Side-chain edits in a minibinder against Reinekea purine nucleoside phosphorylase

The target was purine nucleoside phosphorylase from Reinekea.

Target sequence: MSFQYAHWPLPANVLCGWSTRQSGYSVGALAANNLARHVGTDSAVEANRALLASRLAERPAIHWLNQTHSTQVVDTHGIDRRVGQDGATTIDTGQACCVMTADCLPVFLWSLSGHRVAVIHAGWRGLAQGILINALRFFDREPSIYAGIGPAISQANFEVGQDVREAFATWPGAEQCFQPGVTKQKYQCDLPGLAAHQLRQAGVADVYFSDQCTFQDQKRFYSYRRDGVTGRMANLIWKTT

Starting minibinder sequence: DDEAFNEAIELIAALRARLLKAAADGPREESLRRLRRLAEIRRELVRQYRAARTPEAKERVAREKSREILELGQ

In silico complex, binder last:
């Protein structure tokens, strides 16, 4: 299965989900469903993207970003691949917001009515620097906001150093998202937990989890931490008619 | 794997689009009734699929909901 719909209580006019590494045309370290043009030399990316597009309900237009671990979130009309943009949002039907990942968080946002949707790429840098707060500003007129966190690296597999720990030092309660690592000054970081904590503090009504670890599930997911040279999954949210 | 769930979601999306078109094109009371029922089926699918404890039970939920969707569309 090359694409998985999220098992979340979404509005009737909203679908979201993520690609897996299965059932594409990529070979070698990128086998088989790499969607990123910038990883290795992969002649199969356009075929993989076409296959993905053909499988989505109502076949939304997919909006690809130039992700640079920035804090920039934009409406799909404001996408500019000359600059770093790490999240997209829309109120339009038939437009899929898309971020690519291989361990970093894909964070989905939707309003209760399904009026606005978003998806955000949040590595630890972007998360610490406030990309989710930037995304939530698009929802200022929405009475209730919900979130989902797609497949990402789990705490058990995400060893980090003091620099990451210090980046979250001022976050109230953030210490609960770090456990001692194998050696001094190393920690096991719960990156999904940090994101959920910030979202709840910002008034998001509920946060859902895929509970899937990209590092652990090698059959389904690419993981940069596990493999280095590897492909990327796409994480998509769109409004249906 | 979640193939049966994906198939049910695709059926829901297809029937919803058909019912919305029917509601726009003519007498809409029956189409709106079916749209409300379809929304209920989607909520039940998600709730029951999440609650099912085995892959086999999850697949049964998804296949049962697919049958309900097809019947609703007749």
């Amino acid at each position: 299965m090359s694409f998985q719909y999220a098992h979340w209580p979404l509005p009737a006019n909203v679908l979201c989900g993520w690609s897996t590494r299965q059932s594409g045309y990529s070979v070698g370290a990128l086998a088989a469903n790499n969607l990123a043009r910038h990883v290795g030399t992969d002649s199969a990316v356009e075929a993989n993207r076409a296959l993905l597009a053909s499988r989505l309900a109502e076949r939304p237009a997919i909006h690809w970003l130039n992700q640079t671990h920035s804090t920039q979130v934009v409406d799909t009309h404001g996408i500019d691949r000359r600059v770093g943009q790490d999240g997209a949002t829309t109120i339009d039907t038939g437009q899929a917001c898309c971020v690519m990942t291989a361990d970093c968080l894909p964070v989905f946002l939707w309003s209760l009515s399904g009026h606005r949707v978003a998806v955000i790429h949040a590595g630890w840098r972007g998360l610490a620097q406030g990309i989710l707060i930037n995304a939530l500003r698009f929802f200022d007129r929405e009475p209730s906001i919900y979130a989902g966190i797609g497949p990402a690296i789990s705490q058990a597999n995400f060893e980090v150093g003091q620099d990451v720990r210090e980046a979250f030092a001022t976050w109230p309660g953030a210490e609960q998202c770090f456990q001692p690592g194998v050696t001094k000054q190393k920690y096991q970081c719960d990156l999904p937990g940090l994101a959920a904590h910030q979202l709840r503090q910002a008034g998001v009504a509920d946060v859902y989890f895929s509970d899937q670890c990209t590092f652990q599930d090698q059959k389904r997911f690419y993981s940069y931490r596990r493999d280095g040279v590897t492909g990327r999954m796409a994480n998509l949210i769109w409004k249906t008619t | 794997d979640d193939e049966a769930f994906n198939e049910a979601i695709e059926l829901i999306a297809a029937l919803r689009a058909r019912l919305l078109k029917a509601a726009a094109d003519g007498p809409r009371e029956e189409s709106l009734r079916r749209l409300r029922r379809l929304a209920e089926i989607r909520r039940e699918l998600v709730r029951q699929y999440r609650a099912a404890r085995t892959p086999e039970a999850k697949e049964r939920v998804a296949r049962e909901k697919s049958r309900e969707i097809l019947e609703l569309g007749q």

All structures and binding outcomes described here are computed predictions, and none comes from an experiment.

(1) Ala13Ile left predicted binding essentially unchanged from the starting design, which remained the reference. In the binder's first helix, alanine had only grazed target Ala57 and Glu58, whereas isoleucine packed against both and reached Leu15. Binder Arg16 meanwhile lost contact with target Asn13, which may have offset the closer fit.

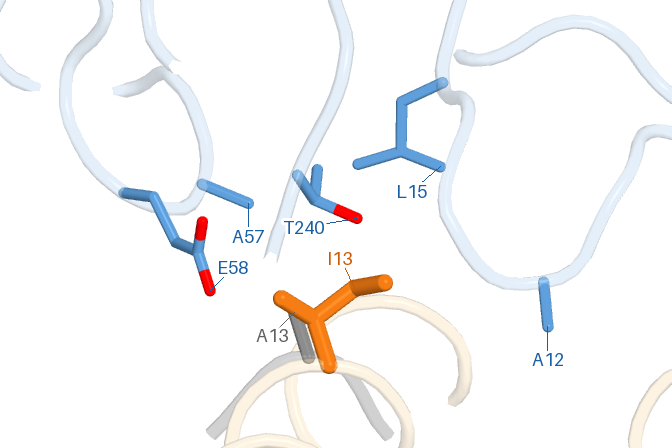
Ala13Ile near target Leu15, Ala57 and Glu58, with the old side chain in gray, the new one in orange and target residues in blue. Only one of the repeated predictions is pictured each time, with dashes for its possible hydrogen bonds; the text goes by what most predictions agree on, which may be fewer bonds.

(2) With Arg42Phe, predicted binding was greatly reduced. From the second helix, the arginine had hydrogen-bonded to the target backbone at Pro11, Ala12 and Val14. The candidate could not be placed reliably on the target, possibly because a rigid, nonpolar ring is a poor neighbor for these polar backbone groups.

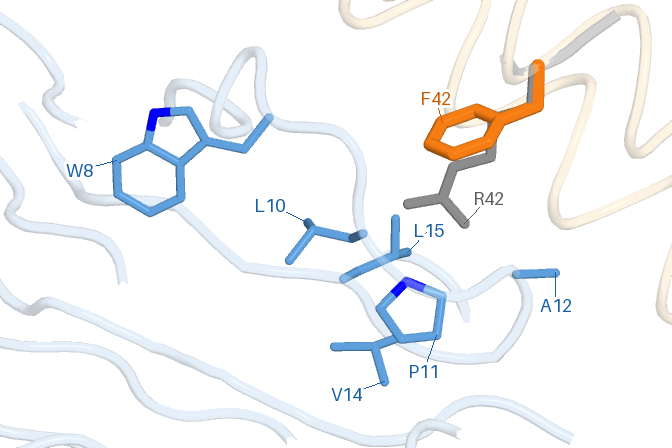
Arg42Phe laid onto the reference pose, near target Pro11, Ala12 and Val14.

(3) Glu10Lys and Arg50Tyr together sharply reduced predicted binding. Glu10, in the first helix, had rested against target Tyr5, and Arg50, in the second, had hydrogen-bonded to the backbone of target His7. No dependable pose emerged, and the charge reversal could not be separated from the loss of the arginine.

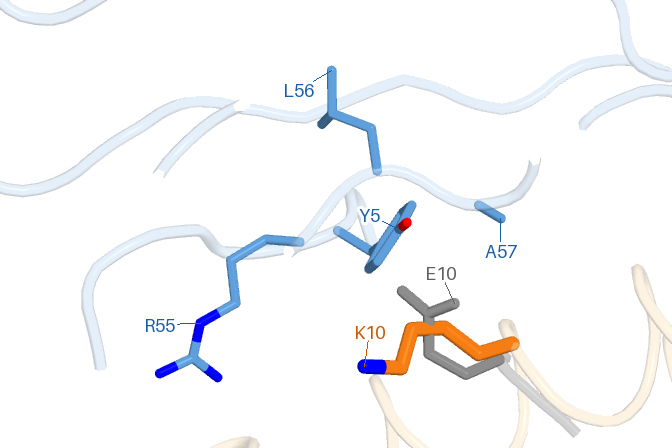
Glu10Lys near target Tyr5 and Ala57.

(4) Asp1Glu made no appreciable difference to predicted binding and was not retained. The aspartate at the binder's N-terminus had no lasting target contact, while the longer glutamate formed a salt bridge with target Arg220. An ion pair on a flexible, exposed end may gain little over interacting with water.

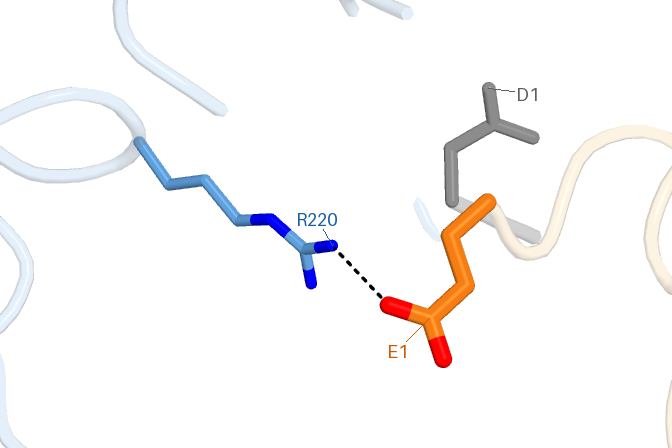
Asp1Glu near target Arg220.

(5) Predicted binding was reduced by Asp2Thr. In the binder's N-terminal loop, the aspartate had packed against target Met1 and His7 and hydrogen-bonded to Gln4. Threonine kept only the His7 contact, suggesting that the carboxylate helped secure this end of the binder.

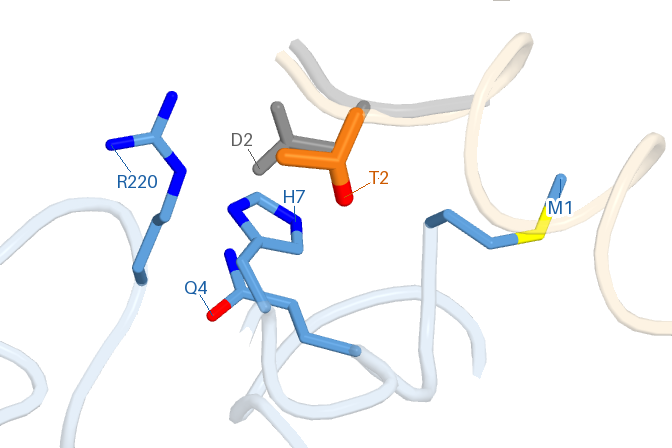
Asp2Thr near target Met1, Gln4 and His7.

(6) Ala13Gln also reduced predicted binding. Glutamine packed against target Leu15 but gave up alanine's light contacts with Ala57 and Glu58. Since isoleucine had been tolerated here, the likelier difficulty was a polar amide beside a leucine, rather than size alone.

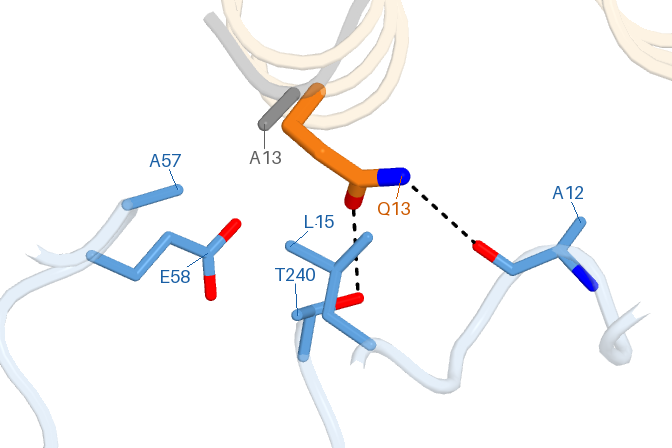
Ala13Gln near target Leu15, Ala57 and Glu58.

(7) The candidate carrying Ile9Leu and Leu20Trp, both in the first helix, showed reduced predicted binding. Ile9 had packed against target Tyr5, and Leu20 had brushed Thr241. The binder now adopted another pose, in which Leu9 had no stable partner. Trp20 lay against target Leu136, Arg137, Phe139, Asp140 and Ile145 and hydrogen-bonded to the Ala202 backbone. This new patch apparently did not make up for the original one, although either edit could have prompted the move.

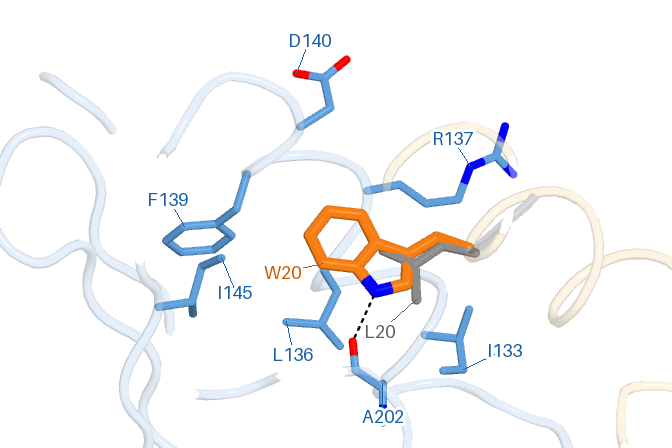
Leu20Trp near target Leu136, Phe139 and Ile145, with the reference binder laid onto the new pose.

(8) Glu10Leu greatly improved predicted binding, and this candidate became the reference. Glutamate had packed only against target Tyr5, whereas leucine contacted both Tyr5 and Ala57. Binder Phe5 also gained contact with Tyr5, while binder Asn6 lost its packing against target Met1. A nonpolar side chain probably suited the space between an aromatic ring and an alanine better than a carboxylate, which is costly to withdraw from water.

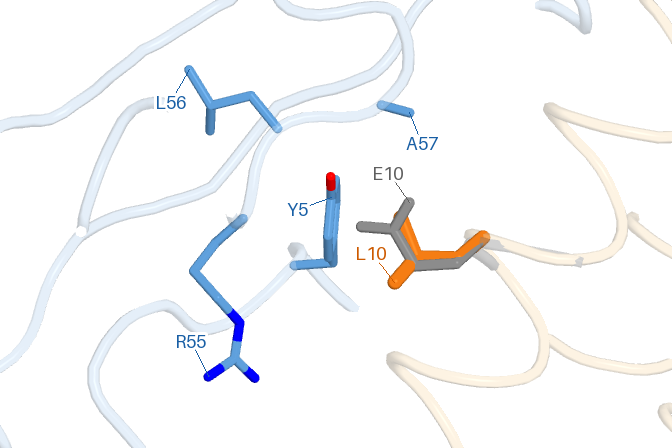
Glu10Leu near target Tyr5 and Ala57.

(9) Predicted binding was effectively unchanged by Arg34Lys, which was not kept. Neither side chain at this second-helix position made a persistent contact with the target, and the edit preserved the positive charge.

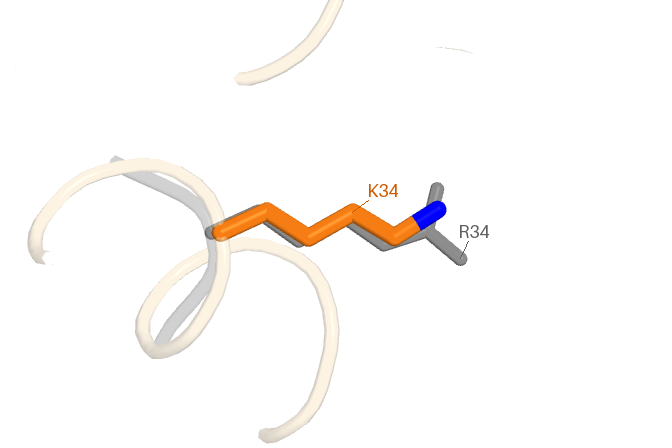
Arg34Lys, with no target residue close enough to be drawn.

(10) Combining Glu3His with Ile9Glu reduced predicted binding severely. In the reference, these first-helix residues packed against target Met1 and against Tyr5 and Leu15, respectively. The candidate took a different pose, with His3 lacking a steady contact and Glu9 just reaching target Pro143. A charge on the helix's hydrophobic face was a plausible cause, but neither edit was tested alone.

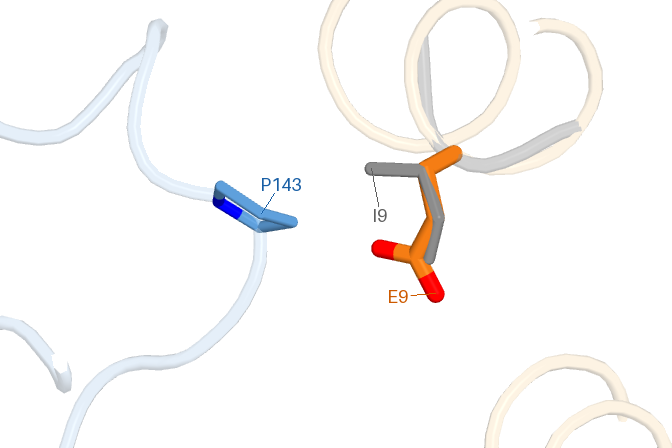
Ile9Glu near target Pro143, with the reference binder laid onto the new pose.

(11) Phe5Trp with Gly73Ala left predicted binding about level, and neither edit was adopted. In the first helix, tryptophan kept phenylalanine's packing against target Tyr5 and His7, added Ala6, and hydrogen-bonded to the backbone of Tyr5 and Ala6. Position 73, in the third helix, stayed clear of the target. Contacts shifted around binder Asp2 and Asn6, while binder Arg42 lost its bond to target Ala12 and binder Val46 its packing against target Trp8. The gains and losses may have canceled.

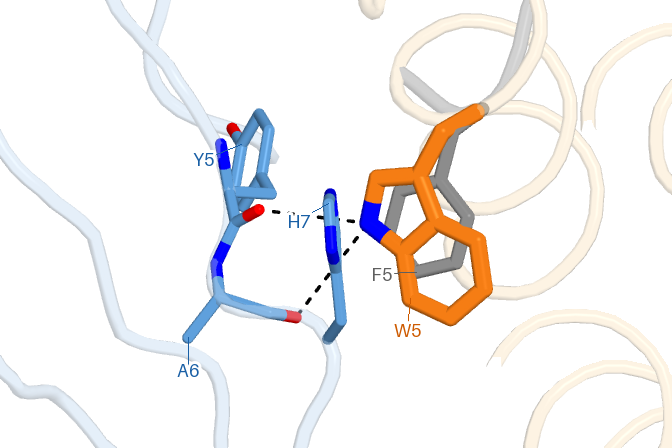
Phe5Trp near target Tyr5, Ala6 and His7.

(12) For Ile9Leu with Ala17Ser, predicted binding was much reduced. Ile9 had packed against target Tyr5 and Leu15, and Ala17, further along the first helix, had lightly touched Glu58 and Thr241. In the altered pose, Leu9 met target Pro143 and Ser17 met Asp140. Every candidate lacking Ile9 had changed pose, hinting that its branched shape mattered, though each also carried a second edit.

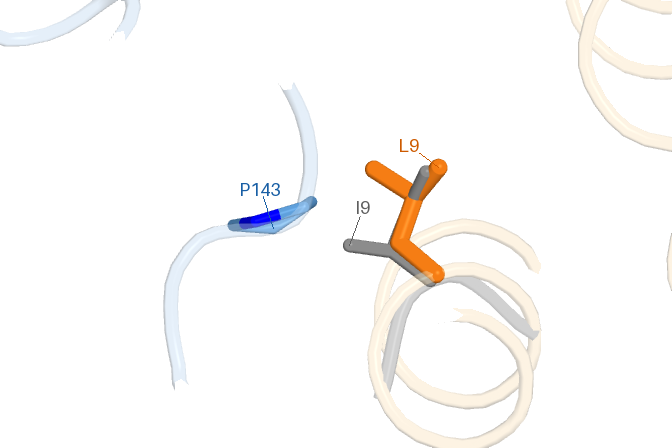
Ile9Leu near target Pro143, with the reference binder laid onto the new pose.

(13) Arg42Leu and Arg50Ser in combination greatly reduced predicted binding. The arginines had hydrogen-bonded to the target backbone, Arg42 at Pro11, Ala12 and Val14, and Arg50 at His7, against which it also packed. Leucine's side chain cannot form such bonds, and serine is probably too short to reach. The candidate had no reliable pose, and each edit's share of the loss was unresolved.

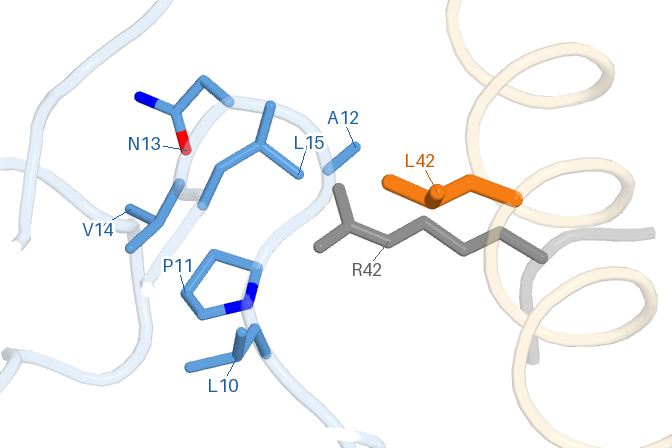
Arg42Leu near target Pro11, Ala12 and Val14.

(14) A large reduction in predicted binding followed Asn6Leu with Arg50Ile. Asn6, in the first helix, had hydrogen-bonded to the backbone of target Phe3 and Tyr5 and packed against the latter, while Arg50 had engaged target His7. No credible placement was found, perhaps because the two aliphatic replacements left those backbone groups without partners.

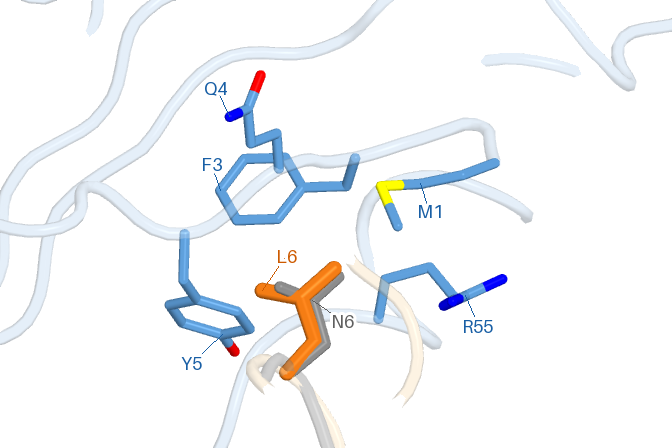
Asn6Leu laid onto the reference pose, near target Phe3 and Tyr5.

(15) Ala13Ile together with Gln74Arg improved predicted binding, and both edits entered the reference. Where alanine had skimmed target Leu15, Ala57 and Glu58, isoleucine packed against all three and Thr240, although binder Arg16 again lost target Asn13. The binder's C-terminal residue 74 had no steady target contact before or after. Isoleucine may have fitted better alongside Leu10, but it had been neutral in the starting design, and an indirect contribution from Arg74 could not be excluded.

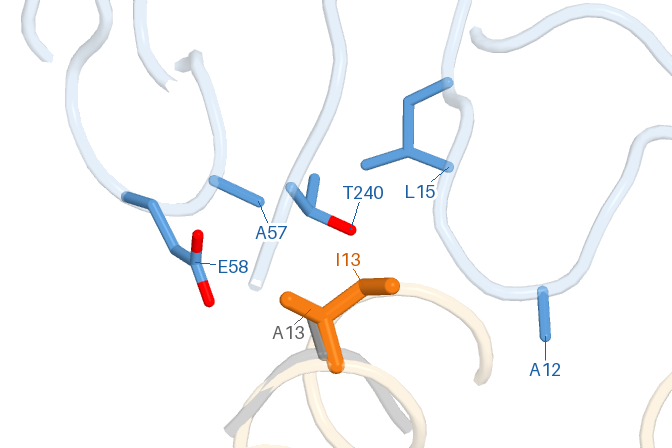
Ala13Ile near target Leu15, Ala57, Glu58 and Thr240.

(16) Arg42Gln left predicted binding roughly unchanged and was not carried forward. Glutamine made only glancing contact with target Leu10, Pro11 and Ala12, in place of arginine's backbone hydrogen bonds. Those bonds therefore appeared dispensable in this reference. The earlier loss with phenylalanine may have reflected its bulk or nonpolar character, or the weaker design into which it was introduced.

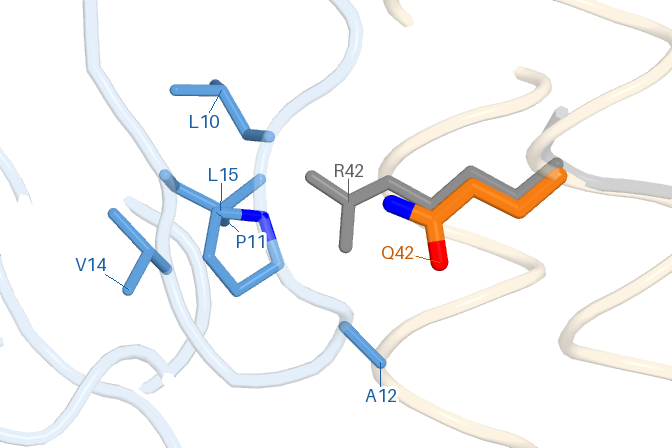
Arg42Gln near target Leu10, Pro11 and Ala12.

The best design overall was candidate 15, which carried Glu10Leu, Ala13Ile and Gln74Arg. Its predicted binding was greatly improved over the starting design, and its interface was modeled with confidence.

Final minibinder sequence: DDEAFNEAILLIIALRARLLKAAADGPREESLRRLRRLAEIRRELVRQYRAARTPEAKERVAREKSREILELGR

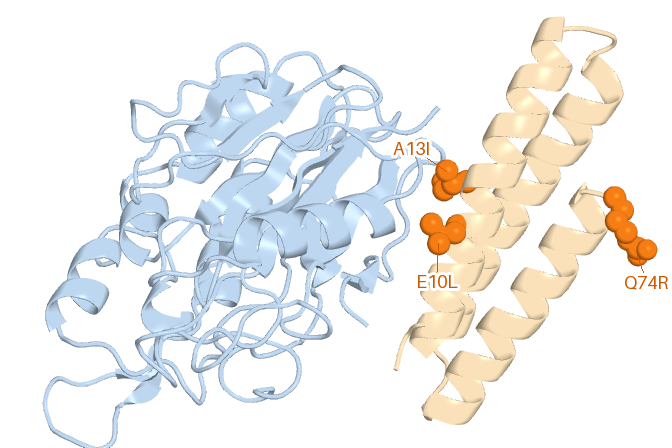
The final complex, with the target in pale blue, the binder in pale orange and side chains that differ from the start as orange spheres.

The predictions favored a hydrophobic face on the binder's first helix, set against target Tyr5, Leu15 and Ala57. Leucine at position 10 was the one isolated edit that improved predicted binding. Ile9 and Ile13 completed this face on less direct evidence, and an aromatic residue at position 5 covered target Tyr5 and His7.

Around that face, the predictions favored polar partners for the target's N-terminal segment: binder Asp2 for target Gln4 and, judging only from paired edits, Asn6 and Arg50 for the backbone at target Phe3, Tyr5 and His7. Binder position 42 accepted arginine or glutamine. Binder Glu3, Arg16, Val46 and Tyr49 also contacted the target, but their individual importance was untested.

The predictions argued against glutamate at binder position 10, glutamine at 13, threonine at 2 and phenylalanine at 42, and more tentatively against replacing Asn6, Ile9 or Arg50. An added peripheral salt bridge or a larger aromatic ring at position 5 brought no clear predicted gain.